The target is the Mu-like prophage protein gp45.

Target sequence: MWLMNYITKNSITAPKAERGGVKSSGNTVSVDSSEEHRGIKCCVPYGFASVVPVGESAVVLPLANGEVSLGVLAKNVGLDEGEVMLSSKGGASIVLKNDGRVLINGKAV

Starting nanobody, numbered sequentially along its chain: QLQLVESGGGLVQAGGSMRLSCAASRNIEKYQVGWHRQAPGKQRELVAKIGVFGTFYADSVKGRFTISRDNTKNTVYLQMNSLKVEDTAVYYCAAQKPTEEPTYWGQGTQVTVSS

Computed backbone of the complex, before any changes:
Amino acid sequence: MWLMNYITKNSITAPKAERGGVKSSGNTVSVDSSEEHRGIKCCVPYGFASVVPVGESAVVLPLANGEVSLGVLAKNVGLDEGEVMLSSKGGASIVLKNDGRVLINGKAV
Amino acid sequence: QLQLVESGGGLVQAGGSMRLSCAASRNIEKYQVGWHRQAPGKQRELVAKIGVFGTFYADSVKGRFTISRDNTKNTVYLQMNSLKVEDTAVYYCAAQKPTEEPTYWGQGTQVTVSS
């Protein structure tokens, strides 16, 4: 099919998502991967806010107009399947257990 | 039950260095492990903490103390540099798994910094 051959022949190679280390963090992040990506905003659910620590492994996604971070690679925190955790760098935590308990800093409430 | 044993305390001159060790009876990789200290007549205070997501330092020790963990030895260390007389206290190791109760405490080790 001529049109399909034309489209395929003239395809533009799109940039791929990259993974790299967070080098600075604040309102935006810089991520060092194949090159340094600066001034990147993090894509988060509405109403959620966090500041990613330097040294985390972040994913950078190119867009048609700029780029965003999709977040950082998950850490193994020893949760059972179905459990949920929020934690800060300093170790404050909220854990939702499968038996319905909510633990705040390890104490059921 | 998790048992914690602190060691490495003693007498040191101001400006000196000392390393405390907290040996655990089993694997502590998923635990929050902290060093707390209590000076005579004062409340116990958190000094430093290490967990899966990173570390915390009290302002009074930032830049002087370093917490680290060796999971192959089930041991957490507190490297204390540029020691001050104000650092004199009993130092306690505490471990808490965020997904479980309770908190486990060691018996403490005395650190005395002389001028």

All structures and outcomes described here are a model's predictions and have not been verified by experiment.

## Trial 1: Positions 56 and 103

The binder received F to Y at position 56 in CDR2 and T to V at position 103 in CDR3. F56 grazed target G90, while T103 made no lasting contact. The pair was predicted to bind better and became the baseline.

Y56 rested against target G90. Binder Q32 gained a hydrogen bond to the target G91 backbone and E101 a salt bridge to target R101, while K30 lost its bond to target N76. A small shift in fit may have helped, but neither edit was tested alone.

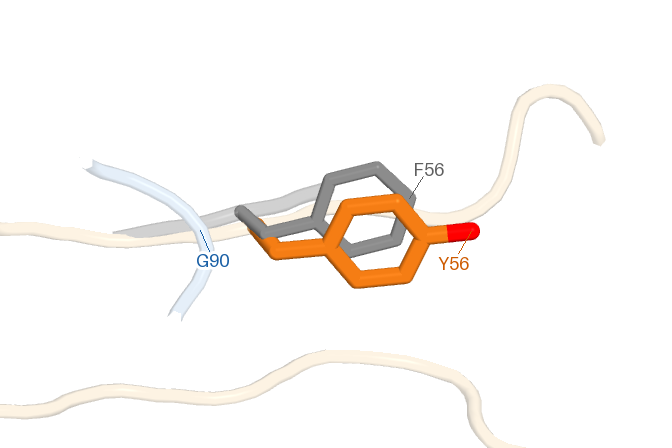
F to Y at position 56 beside target G90, with the old side chain gray, the new one orange and the target blue. These views use one predicted model apiece and draw its polar contacts as dashes; the text goes by what most predictions agree on, which may be fewer bonds.

## Trial 2: Positions 49, 54 and 99

This trial combined K to R at position 49, G to A at position 54 and T to H at position 99. K49 hydrogen-bonded to the target G90 backbone, and G54 brushed target K89. T99 touched target L79 and used its backbone to bond to target K97.

Predicted affinity fell sharply, and the baseline stayed. The variant could not be placed reliably on the target, so no contacts explained the loss.

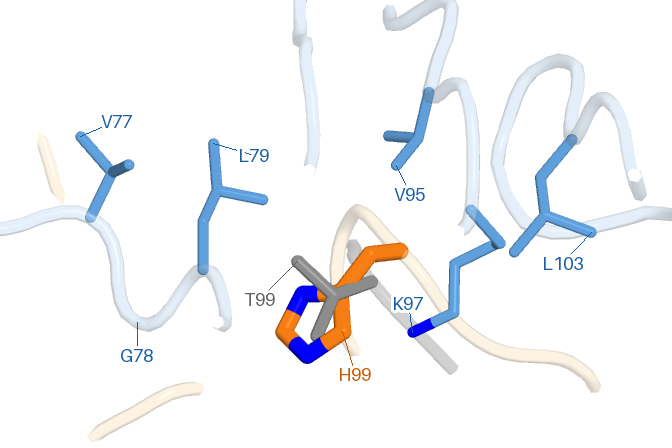
T to H at position 99, near target L79, V95 and K97.

## Trial 3: Positions 49 and 54

The edits were K to H at position 49 and G to W at position 54, CDR2 sites that met target G90 and K89 respectively. The variant ranked far lower and was dropped. Its binding geometry was uncertain, though tryptophan plausibly needed more room than a glycine site offered.

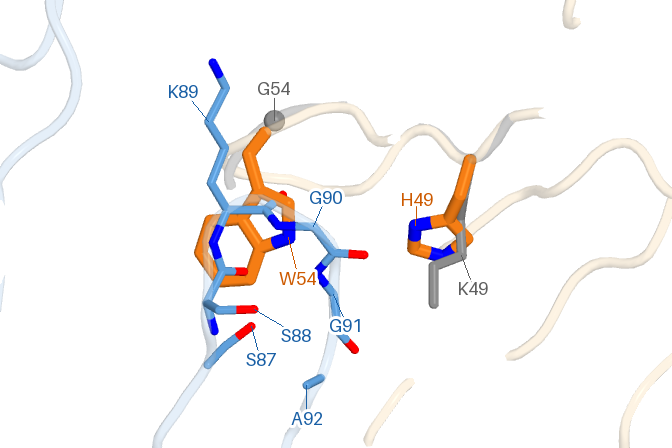
G to W at position 54 and K to H at position 49, laid onto the earlier design's pose beside target K89, G90 and G91.

## Trial 4: Position 96

In CDR3, Q to N at position 96 shortened a residue that lightly touched target N105 and G106. The edit was computed to be strongly unfavorable and was not kept. No dependable arrangement of the complex emerged. Asparagine carries the same amide one carbon closer to the backbone, so reach may have mattered, although such faint contacts hardly explained so large a loss.

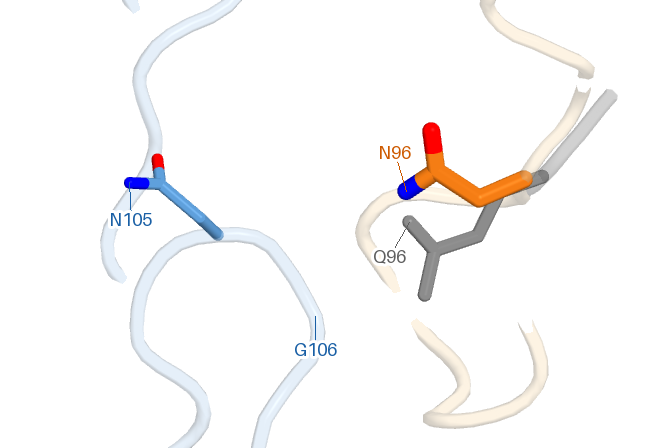
Q to N at position 96, with target N105 and G106.

## Trial 5: Position 30

In CDR1, K to Y at position 30 replaced a lysine lying along the target loop of N76, V77 and G78. Predicted affinity rose, making this the baseline.

Y30 kept those contacts and hydrogen-bonded to target N76, suggesting that an uncharged ring with a hydroxyl suited the loop. Elsewhere, binder E101 traded its salt bridge for a backbone bond with target G106, T99 shifted from target L79 to V95, and Y56 eased away from target G90.

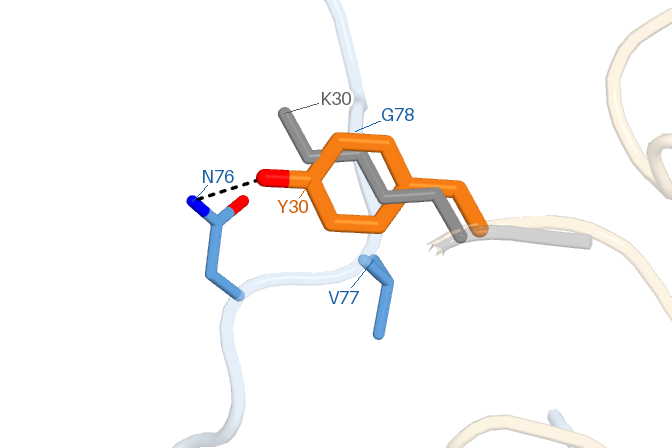
K to Y at position 30, with target N76, V77 and G78.

## Trial 6: Positions 49 and 54

Here K to E at position 49 reversed the charge of the residue bonded to target G90, and G to Q at position 54 added a side chain beside target K89. The variant was predicted to bind far worse and was discarded.

Its position on the target was unresolved. Glutamate cannot donate lysine's hydrogen bond to a backbone carbonyl, but losing the glycine could equally have been responsible.

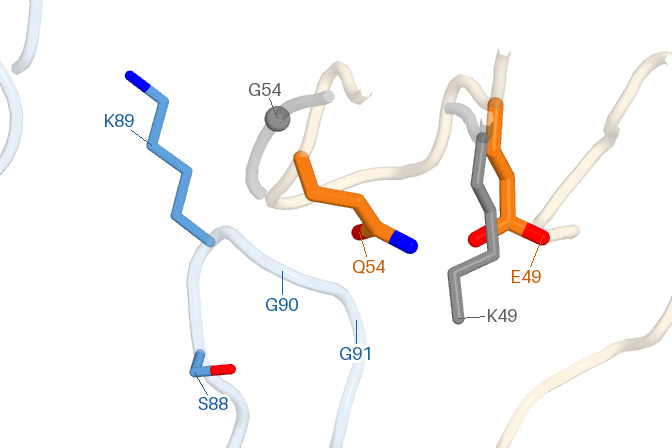
G to Q at position 54 and K to E at position 49, near target K89 and G90.

## Trial 7: Position 54

The sole edit, G to A at position 54, added a methyl group where the binder skimmed target K89. Predicted affinity fell steeply, leaving the baseline in place.

Again the model found no trustworthy fit. Glycine tolerates tight spaces and backbone angles that strain other residues, and CDR2 probably depended on one of these properties. Its removal could by itself have accounted for trials 2, 3 and 6.

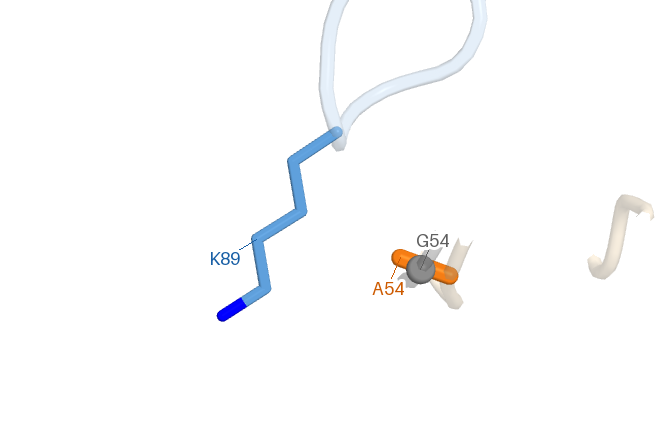
G to A at position 54, beside target K89.

## Trial 8: Positions 30, 99 and 102

The edits were Y to V at position 30, T to S at position 99 and P to E at position 102. Y30 lay along target N76 to G78, T99 touched target V95 and bonded to K97, and P102 had no regular partner. The combination ranked higher and became the baseline.

V30 covered the same loop without the hydrogen bond. S99 left target V95 but kept the backbone bond to K97. Binder Q96 gained a hydrogen bond to the target G106 backbone, Y56 returned to target G90, and E101 recovered its salt bridge. Smaller side chains may have let the loops settle better, though no single edit could be credited.

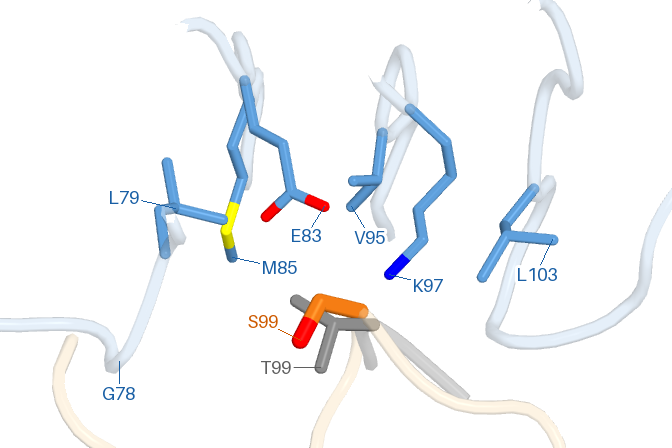
T to S at position 99, near target L79, V95 and K97.

## Trial 9: Position 53

In CDR2, F to I at position 53 removed a ring resting on target K75, V77 and S87. This was computed to be unfavorable, and F53 stayed.

I53 instead met target S87, S88 and K89, and binder T55 gained a backbone bond with K89. These additions apparently did not replace the ring's coverage of target V77 and the hydrocarbon stem of K75.

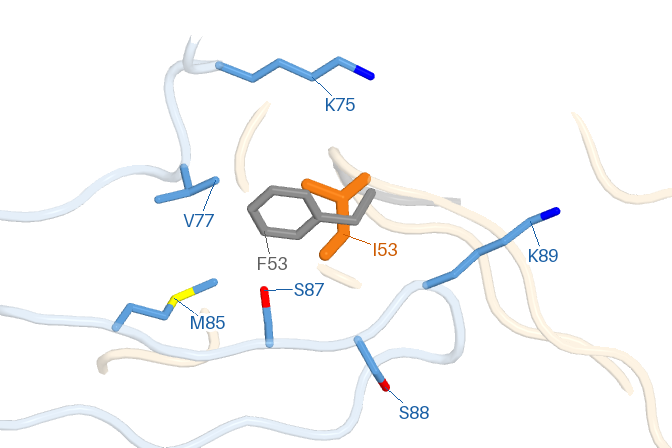
F to I at position 53, with target K75, V77, S87 and K89.

## Trial 10: Positions 53, 56 and 101

This trial made F to W at position 53, Y to F at position 56 and E to D at position 101. F53 touched target K75, V77 and S87, and Y56 touched target G90. E101 paired with target R101, contacted L103 and A108, and bonded to the A108 backbone. The variant ranked much lower and was set aside.

W53 lost target K75, F56 kept target G90, and D101 retained only the salt bridge. The bulkier ring and the shorter acid were both plausible causes.

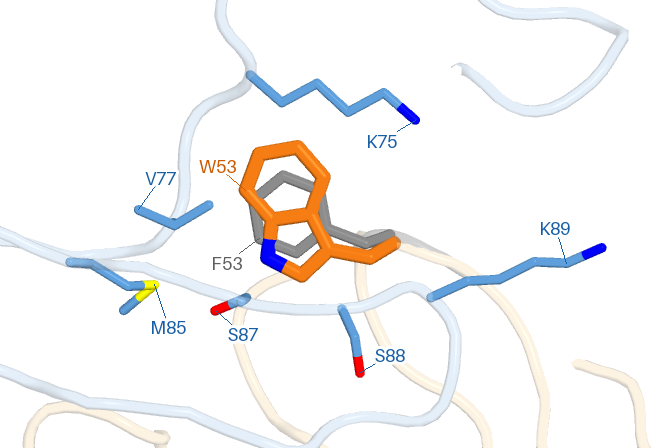
F to W at position 53, with target K75, V77 and S87.

## Trial 11: Positions 55 and 101

Next came T to E at position 55, which grazed target K89 and G90, and E to V at position 101, which engaged target R101, L103 and A108. Predicted affinity was essentially unchanged, and the baseline was retained.

E55 stayed peripheral, V101 touched only target L103, and the baseline's salt bridge from binder E100 to target K97 disappeared. Unless the edits offset each other, these charge pairs probably added little, as is common for salt bridges exposed to water.

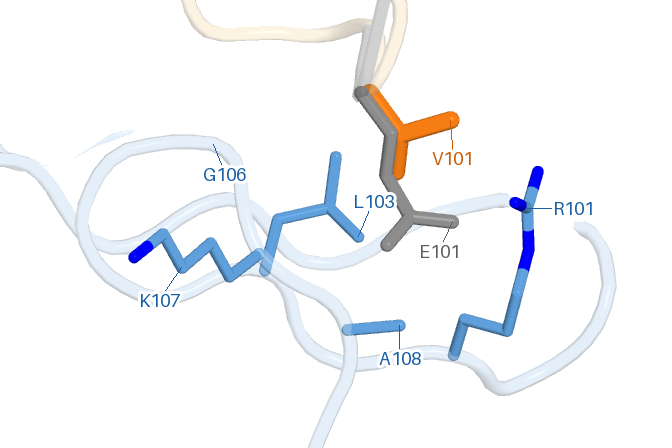
E to V at position 101, with target R101, L103 and A108.

## Trial 12: Position 99

The edit S to V at position 99 altered a residue whose only steady contact was its backbone bond to target K97. It was predicted to destabilize the complex and was not carried forward.

V99 kept that bond and reached target G78, L79 and V95, while binder E100 lost its salt bridge. The branched, nonpolar side chain may have disturbed CDR3 by more than the added contact repaid.

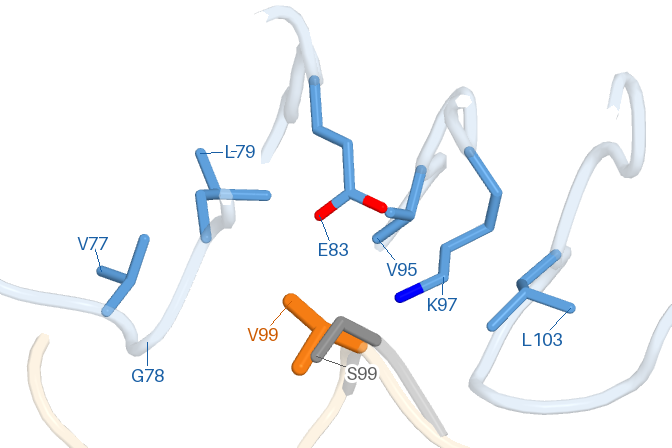
S to V at position 99, with target G78, L79, V95 and K97.

## Trial 13: Positions 96, 99 and 100

CDR3 received Q to S at position 96, S to Y at position 99 and E to D at position 100. Q96 bonded to target G106, while S99 and E100 both engaged target K97. The design was predicted to bind worse, so the baseline held.

Y99 spread over target V77, G78, L79 and V95 and added hydrogen bonds. However, S96 and D100 lost their polar links, and binder V30 lost target N76 and G78. Shorter reach and competition for that loop may both have contributed.

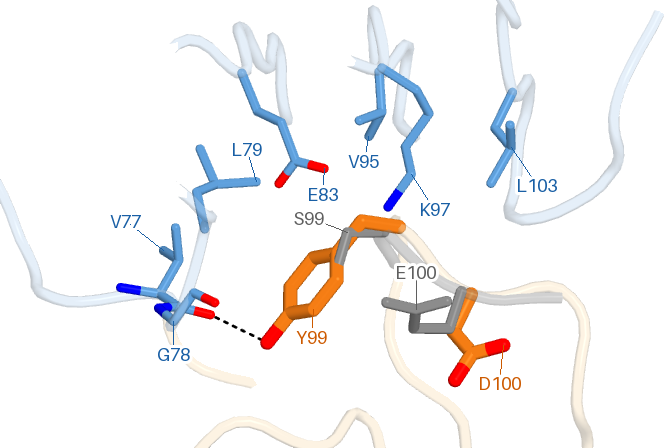
S to Y at position 99 and E to D at position 100, near target V77, G78 and K97.

## Trial 14: Position 52

In CDR2, V to A at position 52 trimmed a side chain touching target K75 and V77. The variant ranked about level with the baseline and was not adopted. A52 kept only target K75, suggesting that contact with V77 from this position was dispensable.

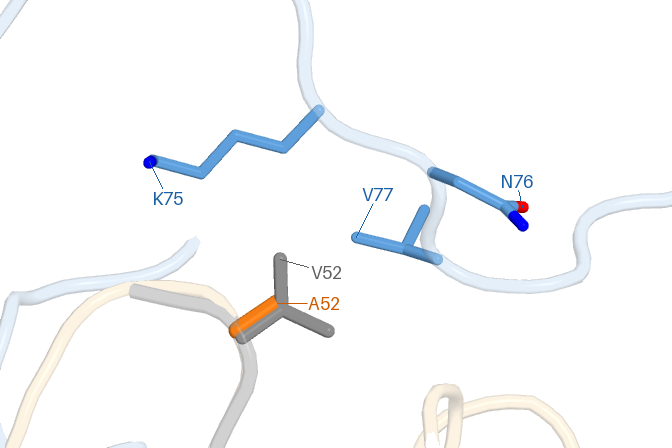
V to A at position 52, with target K75, N76 and V77.

## Trial 15: Positions 53, 54 and 55

The edits were F to M at position 53, G to L at position 54 and T to V at position 55. F53 covered target K75, V77 and S87, while G54 and T55 brushed the target's K89 loop. Predicted affinity fell heavily, and none was kept.

L54 pressed against target K89, G90 and G91, but M53 made only faint contact, and binder Q32 and Y56 lost their hold on those glycines. Leucine may have wedged the surfaces apart.

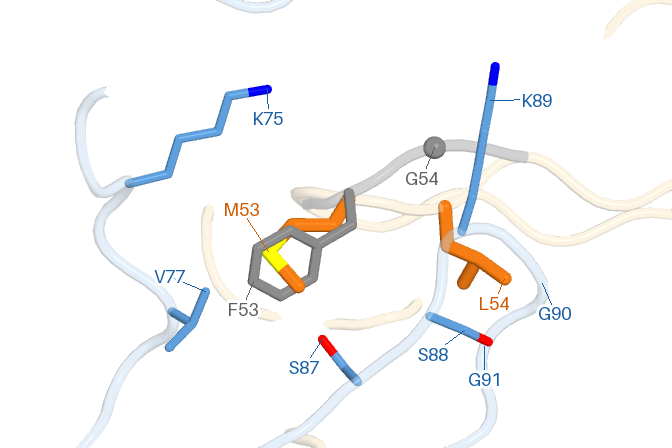
F to M at position 53 and G to L at position 54, near target V77, S87, K89 and G90.

## Trial 16: Positions 32 and 52

This trial paired Q to L at position 32 with V to W at position 52. Q32 hydrogen-bonded to the target G91 backbone, and V52 touched target K75 and V77. The pair was computed to be highly unfavorable and was dropped.

L32 merely grazed target G91, W52 kept only target V77, and binder V30 and E100 lost contacts, although K49 regained a bond to target G90. Leucine's inability to hydrogen-bond through its side chain, tryptophan's bulk, or both probably mattered.

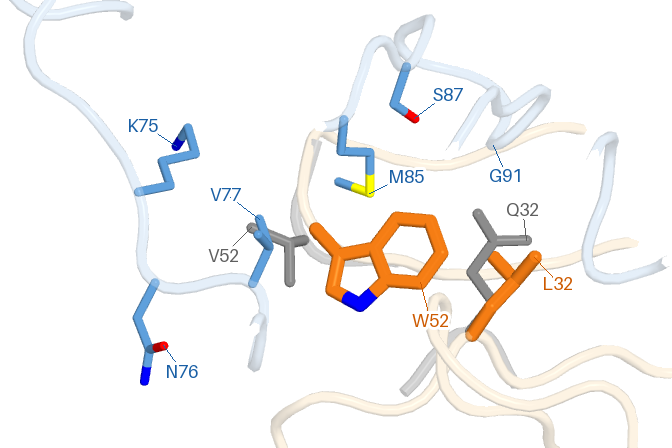
V to W at position 52 and Q to L at position 32, with target K75, V77 and G91.

## Trial 17: Positions 52 and 53

Together, V to I at position 52 and F to W at position 53 enlarged neighbors that shared target K75 and V77. They were predicted to destabilize the complex greatly, and the baseline remained.

I52 kept both contacts, W53 exchanged target K75 for M85, and binder Y56 slipped off target G90. Tryptophan had also lost K75 in trial 10, suggesting a poor fit, though it was never tested alone.

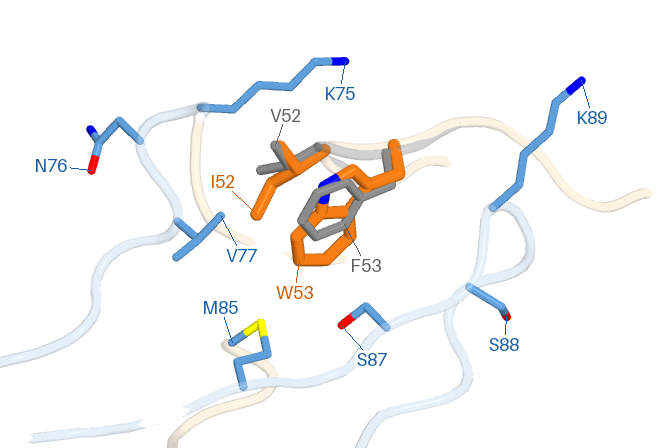
F to W at position 53 and V to I at position 52, with target K75, V77, M85 and S87.

## Trial 18: Positions 30, 96 and 101

The binder received V to Y at position 30, Q to N at position 96 and E to D at position 101. V30 lined target N76 to G78, Q96 bonded to target G106, and E101 engaged target R101, L103 and A108. The variant ranked far lower and was discarded.

Y30 bonded to target N76 again, but N96 lost contact, D101 touched only target G106, and binder Y56 and E100 lost their interactions. Given trial 4, asparagine was a likely contributor.

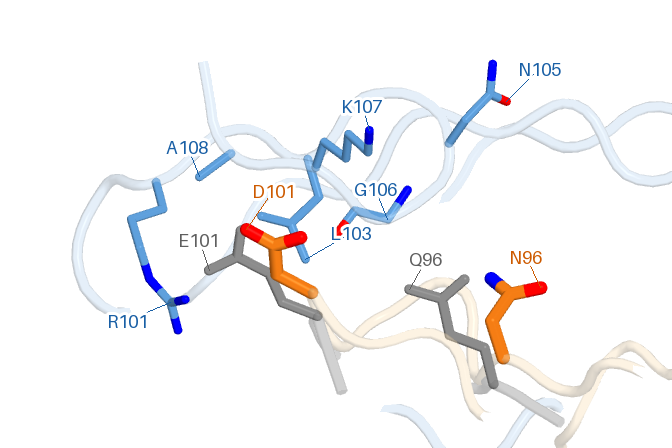
E to D at position 101 and Q to N at position 96, with target R101, G106 and A108.

## The resulting design and what the target favors

The best design came from trial 8: QLQLVESGGGLVQAGGSMRLSCAASRNIEVYQVGWHRQAPGKQRELVAKIGVFGTYYADSVKGRFTISRDNTKNTVYLQMNSLKVEDTAVYYCAAQKPSEEEVYWGQGTQVTVSS

It differed from the start by V30, Y56, S99, E102 and V103 and was predicted to bind far better, with moderate confidence in the modelled interface.

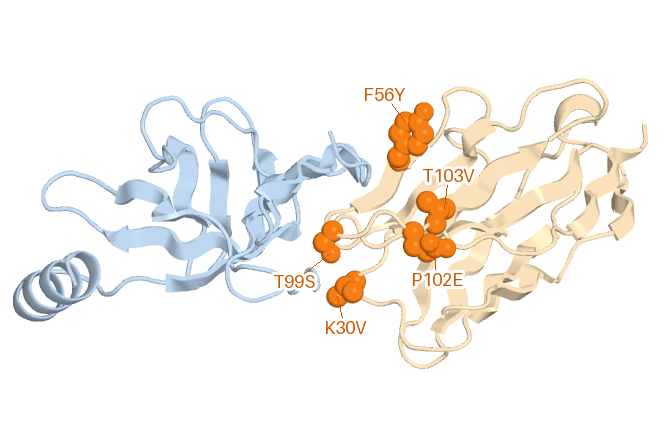
The whole final complex, with the target pale blue, the binder pale orange and side chains that differ from the start as orange spheres.

The predictions favor covering the target's K75 to G78 loop with an uncharged residue at binder position 30, such as valine or tyrosine, a small nonpolar one at 52 and phenylalanine at 53. Beside target K89 to G91, they favor glycine at 54 and support keeping glutamine at 32 and tyrosine at 56, though the last two were only tested in combinations.

In CDR3, they favor glutamine at 96 reaching the target G106 backbone and a small polar residue at 99 whose backbone bonds to target K97. Binder P98 lay against target M85 but was never varied. Glutamates at 100 and 101 complement target K97 and R101, although their salt bridges appeared dispensable.

The predictions argue most clearly against replacing binder G54 or shortening Q96, and more tentatively against tryptophan at 52 or 53 and aspartate at 101. They also discourage extra bulk at 99, where designs that touched more of the target still ranked lower.